Engineer: How does a binder grip a site made of loops and short stretches of strand, where greasy side chains alternate with polar groups? The target is PRTRC system protein C, and the binder is a helical minibinder of 94 residues.

Target sequence: MLLATQLERIFIFIDNGQEIRLTDPEPKWSVEVVMNFYANTYPILTTSKVSAPKIKDDAVEYRFESVIGTKG

Starting binder: SGARAALLRWLLRNPRSFRYFLSFLMILITIAEEQGPDAARRYVEERLRAEPGDELLRHLLPFVREAHRRAGPGLREVLVRPRESFRRIFRALQ

Predicted starting complex, target first:
């Protein structure tokens, strides 16, 4: 690690039309492990995939995107 | 190499950005390992297109292009030995 720590991770997904923001349960876990961990609480994450992260508001945002989205 | 020097000079003048730089570097290494080095370069290009005024991204893109071309696996090695891999990437840009 260099002289400064990395930014914290935040995980975001849409459940029933509401955006849910989750904290990082364990910084050393891969994002896939985090998603599987939270899938026990939010079943929609079982069929979600991780979008490319972005840095926003001093955090690294990972978005979990459901393939079960709105179809029109 | 001008791209490395410009990035380092900018980081020295903007020390709060160093945490952002480290985080982007970790993202790039993860993308490179999962999708290949070209995907990591494209990620930076896409982020800069979305936020053209982001000064860190403006300095980062030329460095990533040069590091990818010269070092190849150097970006992948940052996770194992972050300080040494970081120095190796910069030396490879010489």
């Amino acid at each position: 690690m260099l002289l400064a720590t990395q930014l914290e991770r935040i995980f975001i997904f849409i459940d029933n039309g509401q955006e849910i923001r989750l904290t990082d349960p364990e910084p050393k876990w891969s994002v896939e492990v985090v998603m599987n961990f939270y899938a026990n609480t939010y079943p929609i994450l079982t069929t979600s995939k991780v979008s490319a992260p972005k840095i926003k508001d001093d955090a690294v945002e990972y978005r979990f995107e459901s393939v079960i989205g709105t179809k029109g | 190499s001008g791209a490395r020097a410009a990035l380092l000079r900018w980081l020295l003048r903007n020390p709060r950005s160093f945490r952002y730089f480290l985080s982007f570097l970790m993202i790039l290494i993860t993308i490179a390992e999962e999708q290949g080095p070209d995907a990591a370069r494209r990620y930076v290009e896409e982020r800069l297109r979305a936020e053209p005024g982001d000064e860190l991204l403006r300095h980062l893109l030329p460095f990533v292009r040069e590091a990818h071309r010269r070092a190849g696996p150097g970006l992948r090695e940052v996770l194992v030995r972050p300080r040494e891999s970081f120095r190796r990437i910069f030396r490879a840009l010489q």

Analyst: It has to cover nonpolar surface while replacing the hydrogen bonds that polar groups make with water. All structures here are predictions, and binding effects are judged from them, not measured.

Engineer: The start is our running best, and substitutions are always in the binder. Trial 1 changes phenylalanine 24 to alanine in helix 2 and phenylalanine 86 to tyrosine in helix 5.

Analyst: The start has no reliable placement on the target, so its contacts are unknown. Predicted affinity stays about level, the placement remains uncertain, and the start is kept.

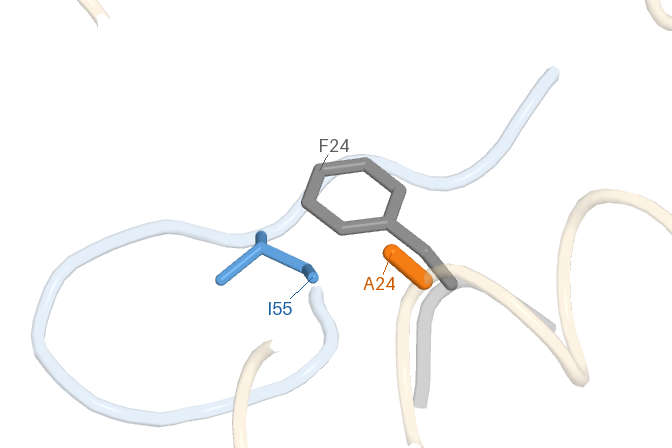
Phenylalanine 24 to alanine with target Ile55, showing the old side chain in gray, the new in orange and the target in blue. Each close-up shows one of several predicted models, with close polar atoms joined by dashes; the text counts only contacts that most of the models share.

Engineer: Trial 2 takes arginine 19 to isoleucine and isoleucine 27 to valine, both in helix 2.

Analyst: The pair is computed to be unfavorable and is dropped. It removes a charge and shortens a nonpolar side chain, but no dependable contacts show which matters.

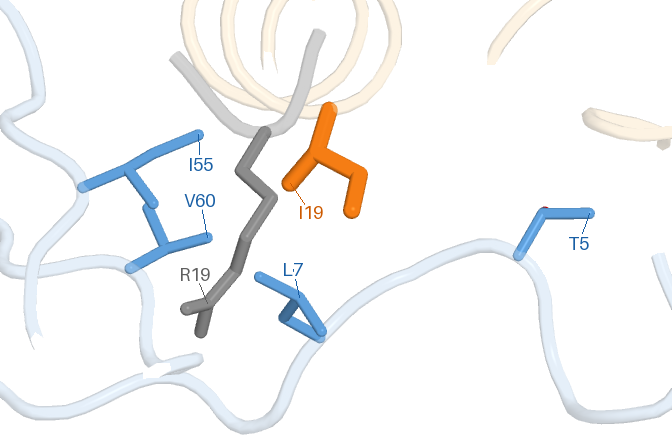
Arginine 19 to isoleucine, the old binder overlaid on the new pose, with target Thr5, Leu7, Ile55 and Val60.

Engineer: What about trial 3, arginine 19 to leucine with neighboring tyrosine 20 to histidine?

Analyst: This variant is less likely to bind than the start, by the model. Both trials replacing Arg19 lose ground, though neither isolates it.

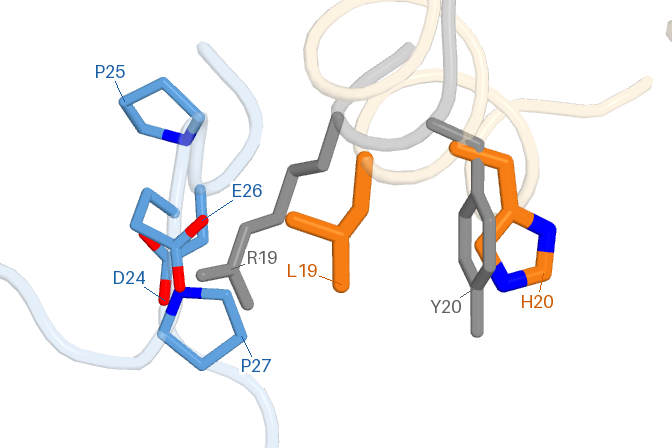
Arginine 19 to leucine and tyrosine 20 to histidine, the old binder overlaid on the new pose, with target Asp24, Pro25, Glu26 and Pro27.

Engineer: Trial 4 pairs leucine 22 to phenylalanine in helix 2 with arginine 83 to valine in helix 5.

Analyst: Predicted affinity is essentially unchanged, so the start stays. The added nonpolar surface does not settle the binder into a clear position.

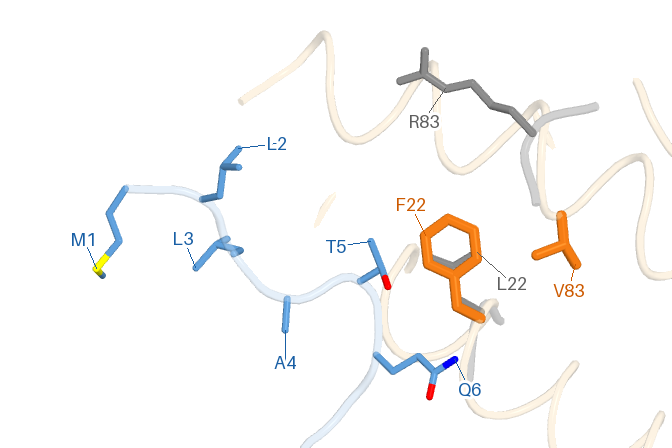
Leucine 22 to phenylalanine and arginine 83 to valine, with target Met1 through Gln6.

Engineer: Trial 5 changes arginine 47 to lysine in helix 3 and phenylalanine 86 to serine.

Analyst: Predicted affinity decreases. Lysine keeps the charge while serine gives up a whole ring, so position 86 is a plausible but unproven cause.

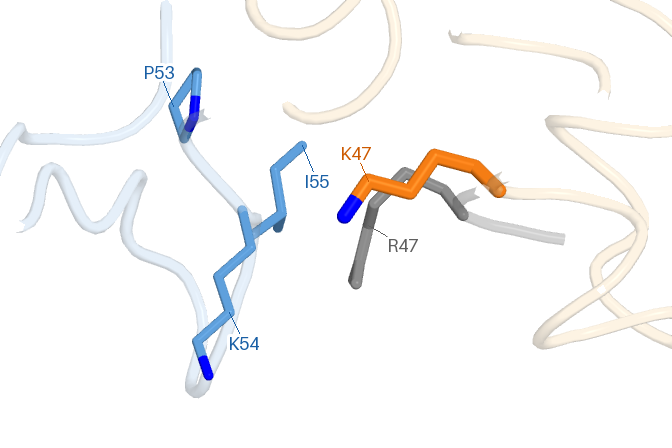
Arginine 47 to lysine, with target Pro53, Lys54 and Ile55.

Engineer: Trial 6 takes tyrosine 20 to isoleucine and, in a loop, glutamate 51 to aspartate.

Analyst: That is computed to be unfavorable against the start. An aromatic ring and its hydroxyl are lost, but the placement is too uncertain to tie them to a contact.

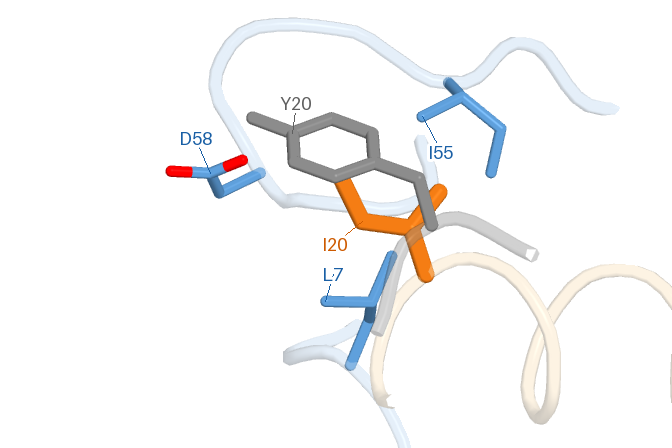
Tyrosine 20 to isoleucine, with target Leu7, Ile55 and Asp58.

Engineer: And trial 7, leucine 22 to threonine with proline 82 to tyrosine in helix 5?

Analyst: By the model, it is about as likely to bind as the start, and it still lacks a clear position. Neither substitution is kept.

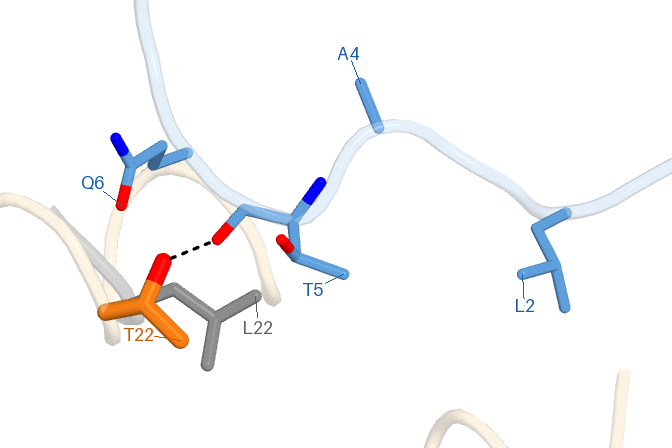
Leucine 22 to threonine, with target Leu2, Ala4, Thr5 and Gln6.

Engineer: Trial 8 changes isoleucine 27 to phenylalanine and arginine 83 to tryptophan.

Analyst: Predicted affinity decreases from the start. The bulky rings may be hard to accommodate, although no trustworthy structure shows this.

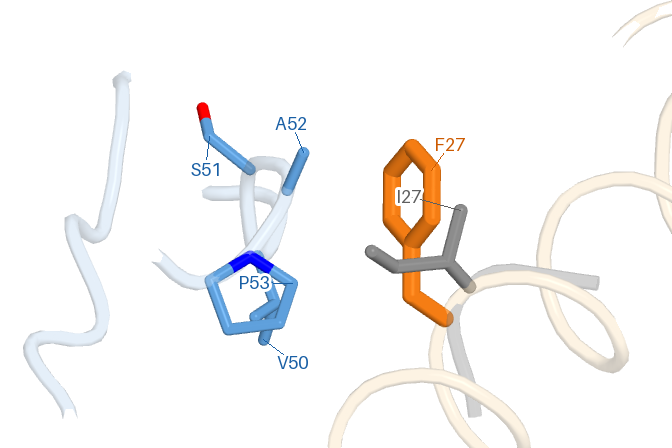
Isoleucine 27 to phenylalanine, the old binder overlaid on the new pose, with target Val50 through Pro53.

Engineer: Trial 9 combines serine 23 to leucine in helix 2 with arginine 47 to tryptophan.

Analyst: The combination is computed to be unfavorable. Both trade polar groups for nonpolar bulk, and their effects cannot be separated.

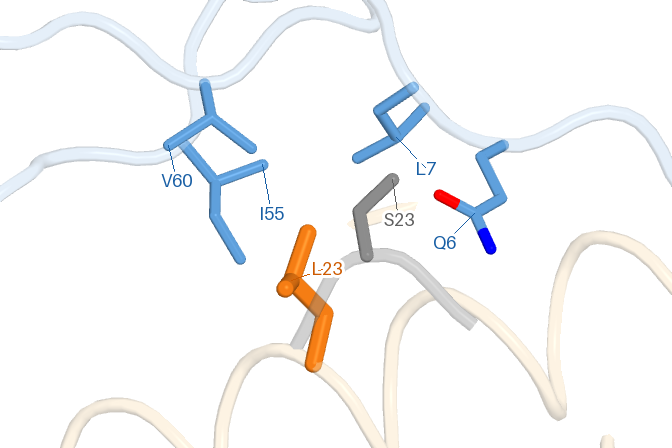
Serine 23 to leucine, with target Gln6, Leu7, Ile55 and Val60.

Engineer: Trial 10 takes phenylalanine 18 to methionine in helix 2 and arginine 83 to leucine.

Analyst: The model makes this variant less likely to bind, with no reliable contacts to explain why. The start remains the running best.

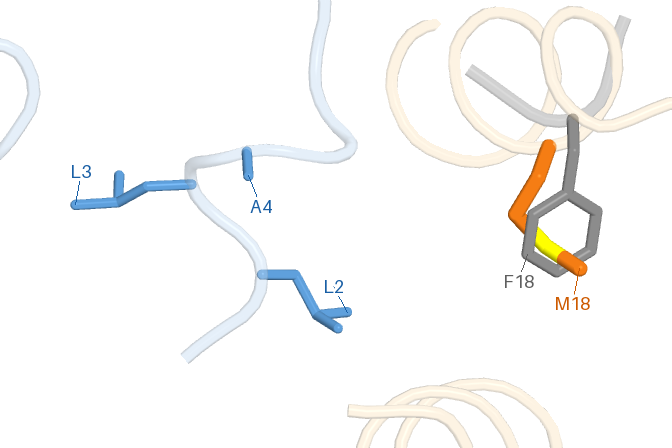
Phenylalanine 18 to methionine, with target Leu2, Leu3 and Ala4.

Engineer: Trial 11 changes phenylalanine 24 to tyrosine and methionine 26 to arginine, both in helix 2.

Analyst: Predicted affinity increases greatly, making this the running best. The binder now has a defined position: Tyr24 rests against target Ile55, while Arg26 lies along target Gln6 and hydrogen-bonds to it. Arg26 also sits close to a like charge, target Arg9. Adding polar groups while retaining a ring may favor one orientation, but neither substitution can take the credit alone.

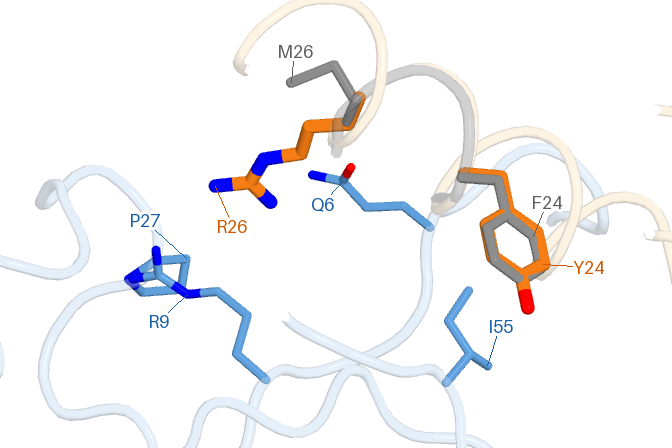
Methionine 26 to arginine and phenylalanine 24 to tyrosine, with target Gln6, Arg9, Pro27 and Ile55.

Engineer: Trial 12 takes that arginine 26 to serine, and arginine 87 to glutamate in helix 5, where Arg87 has no lasting target contact.

Analyst: The pair is computed to be strongly favorable, and both are carried forward. Ser26 keeps the hydrogen bond to target Gln6, and Glu87 grazes target Thr5 and Gln6. Binder Arg19 gains contact with target Leu3 and a hydrogen bond to the backbone of target Ala4, while binder Leu22 meets target Thr5. Relief of repulsion from target Arg9 may let helix 2 seat better, though the charge reversal at position 87 could also contribute.

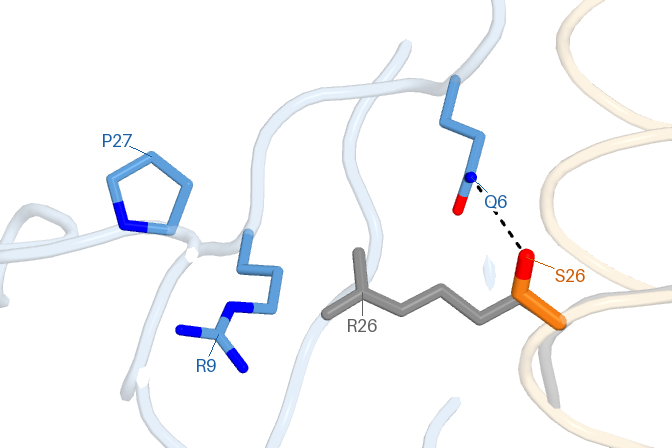
Arginine 26 to serine, with target Gln6, Arg9 and Pro27.

Engineer: Trial 13 changes arginine 19 to valine and, in helix 5, arginine 91 to asparagine. What do those arginines touch?

Analyst: Arg19 lies against target Leu3 and Leu7 and hydrogen-bonds to the target backbone at Ala4 and Gln6. Arg91 leans on target Thr5. Predicted affinity decreases, so the pair is dropped. Val19 touches target Thr5, Gln6 and Leu7, and Asn91 only brushes target Leu2 and Thr5. Binder Glu87 gains a hydrogen bond to Thr5, but this probably cannot offset the backbone bonds that valine's side chain is unable to make.

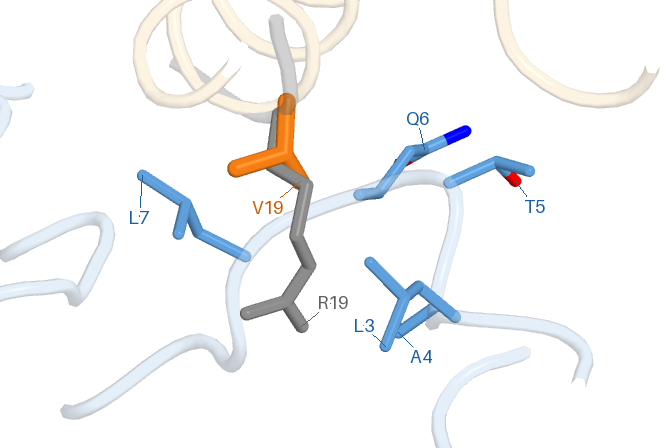
Arginine 19 to valine, with target Leu3 through Leu7.

Engineer: Trial 14 pairs leucine 22 to valine with tyrosine 43 to threonine in helix 3.

Analyst: Leu22 contacts target Thr5, while Tyr43 covers target Ala52 and Pro53 and hydrogen-bonds to that proline's backbone. The variant is far less likely to bind, by the model, and loses its defined position. The shorter side chains may fail to reach the target, and both branch near the backbone, which tends to suit helices poorly.

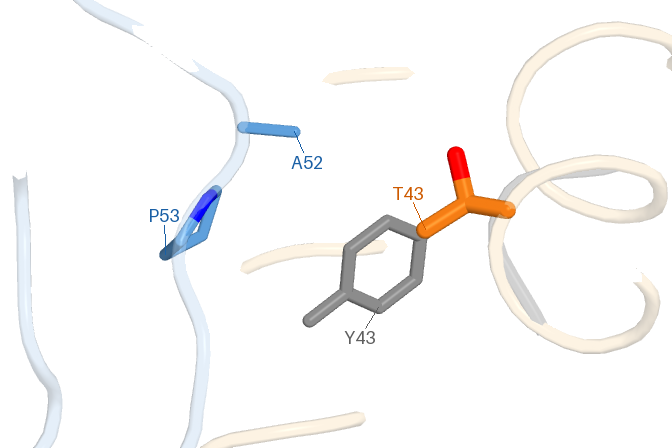
Tyrosine 43 to threonine, the variant overlaid on the earlier pose, with target Ala52 and Pro53.

Engineer: Trial 15 takes tyrosine 20 to glutamine and tyrosine 43 to isoleucine.

Analyst: Tyr43 has the contacts just described. Tyr20 nestles against target Leu7, Ile55 and Asp58, hydrogen-bonding to the aspartate's backbone and side chain. Predicted affinity decreases sharply, and the placement again becomes uncertain. Tyrosine offers a broad ring with a polar tip, and the likely trouble is that neither replacement supplies both.

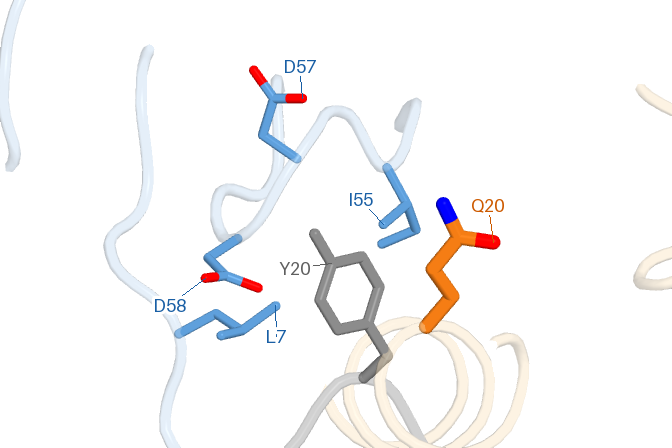
Tyrosine 20 to glutamine, with target Leu7, Ile55, Asp57 and Asp58.

Engineer: What of trial 16, arginine 19 to methionine with phenylalanine 90 to glutamine in helix 5?

Analyst: Arg19 holds the target backbone, and Phe90 sits against target Thr5. The pair is computed to be strongly unfavorable. Met19 touches target Thr5 and Leu7 without those hydrogen bonds, and Gln90 scarcely reaches target Leu3. Binder Gln94 also loses its packing and backbone hydrogen bond with Leu3, suggesting that the hold on the target's N-terminal stretch loosens.

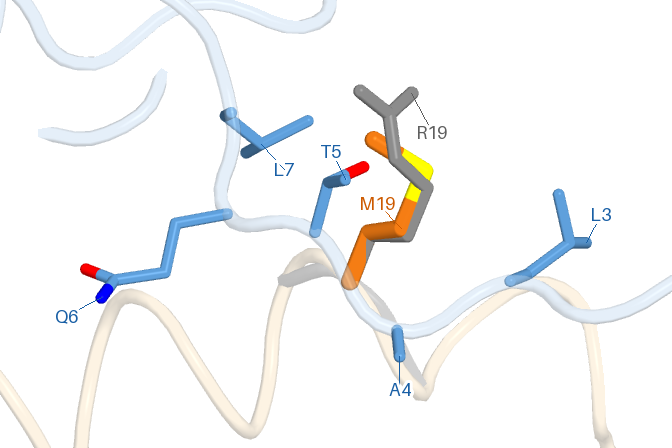
Arginine 19 to methionine, with target Leu3 through Leu7.

Engineer: Trial 17 repeats tyrosine 20 to isoleucine and glutamate 51 to aspartate, now on the running best from trial 12.

Analyst: Tyr20 bridges target Leu7, Ile55 and Asp58, while Glu51 makes no consistent contact. Predicted affinity decreases greatly. Ile20 still meets Leu7 and Ile55 but loses Asp58, and Asp51 stays out of the interface. Binder Arg19 loses its contact with target Leu3 and its bond to target Ala4, and binder Tyr43 no longer covers target Pro53. Tyr20 therefore seems to help align the wider interface, which nonpolar contact alone may not do.

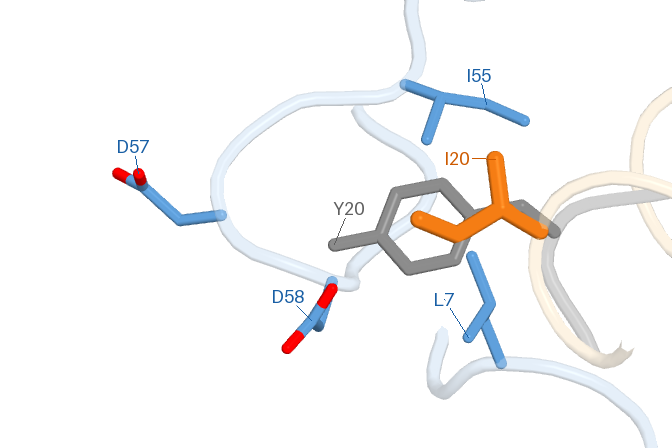
Tyrosine 20 to isoleucine, with target Leu7, Ile55, Asp57 and Asp58.

Engineer: Trial 18 changes phenylalanine 21 to alanine in helix 2 and arginine 83 to tyrosine.

Analyst: Neither old residue touches the target consistently. The variant is more likely to bind, by the model, and becomes the running best. Ala21 makes no steady contact either, while Tyr83 hydrogen-bonds to target Gln6. That bond is a plausible cause, though Ala21 could act indirectly. Valine, tryptophan and leucine at position 83 lacked the hydroxyl, but they came with other substitutions in a poorly placed binder.

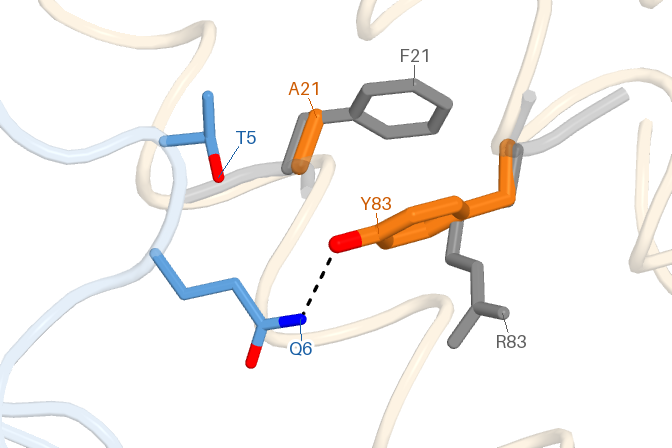
Arginine 83 to tyrosine and phenylalanine 21 to alanine, with target Thr5 and Gln6.

Engineer: Which design is best overall?

Analyst: The one from trial 18, which has a confidently predicted interface and is far more likely to bind than the start, by the model. It carries phenylalanine 21 to alanine, phenylalanine 24 to tyrosine, methionine 26 to serine, arginine 83 to tyrosine and arginine 87 to glutamate.

Final binder: SGARAALLRWLLRNPRSFRYALSYLSILITIAEEQGPDAARRYVEERLRAEPGDELLRHLLPFVREAHRRAGPGLREVLVRPYESFERIFRALQ

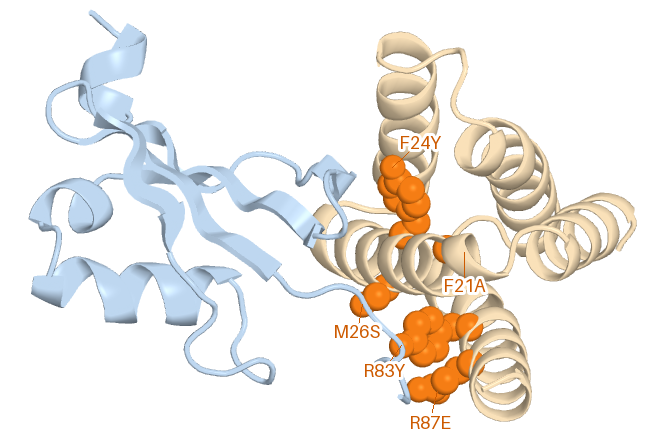
The whole final complex, with the target pale blue, the binder pale orange and side chains that differ from the start as orange spheres.

Engineer: So what does this target want from a binder?

Analyst: The predictions favor side chains that combine packing with hydrogen bonds, especially to the target's backbone. Binder Arg19 does this along target Leu3 to Leu7, Tyr20 at target Asp58, Tyr43 at target Pro53, Ser23 at target Leu7 and Gln94 at target Leu3. Around them, binder Tyr24 and Ile27 cover target Ile55, binder Leu22, Glu87, Phe90 and Arg91 surround target Thr5, and Tyr83 gives target Gln6 a polar partner. Small, neutral serine appears to suit position 26, although its own bond to Gln6 is not evident in the final interface.

Because the substitutions come in pairs, single-position preferences remain inferences. With that limit, the predictions favor avoiding positive charge near target Arg9, purely nonpolar residues at binder position 19, and loss of the tyrosines at binder positions 20 and 43.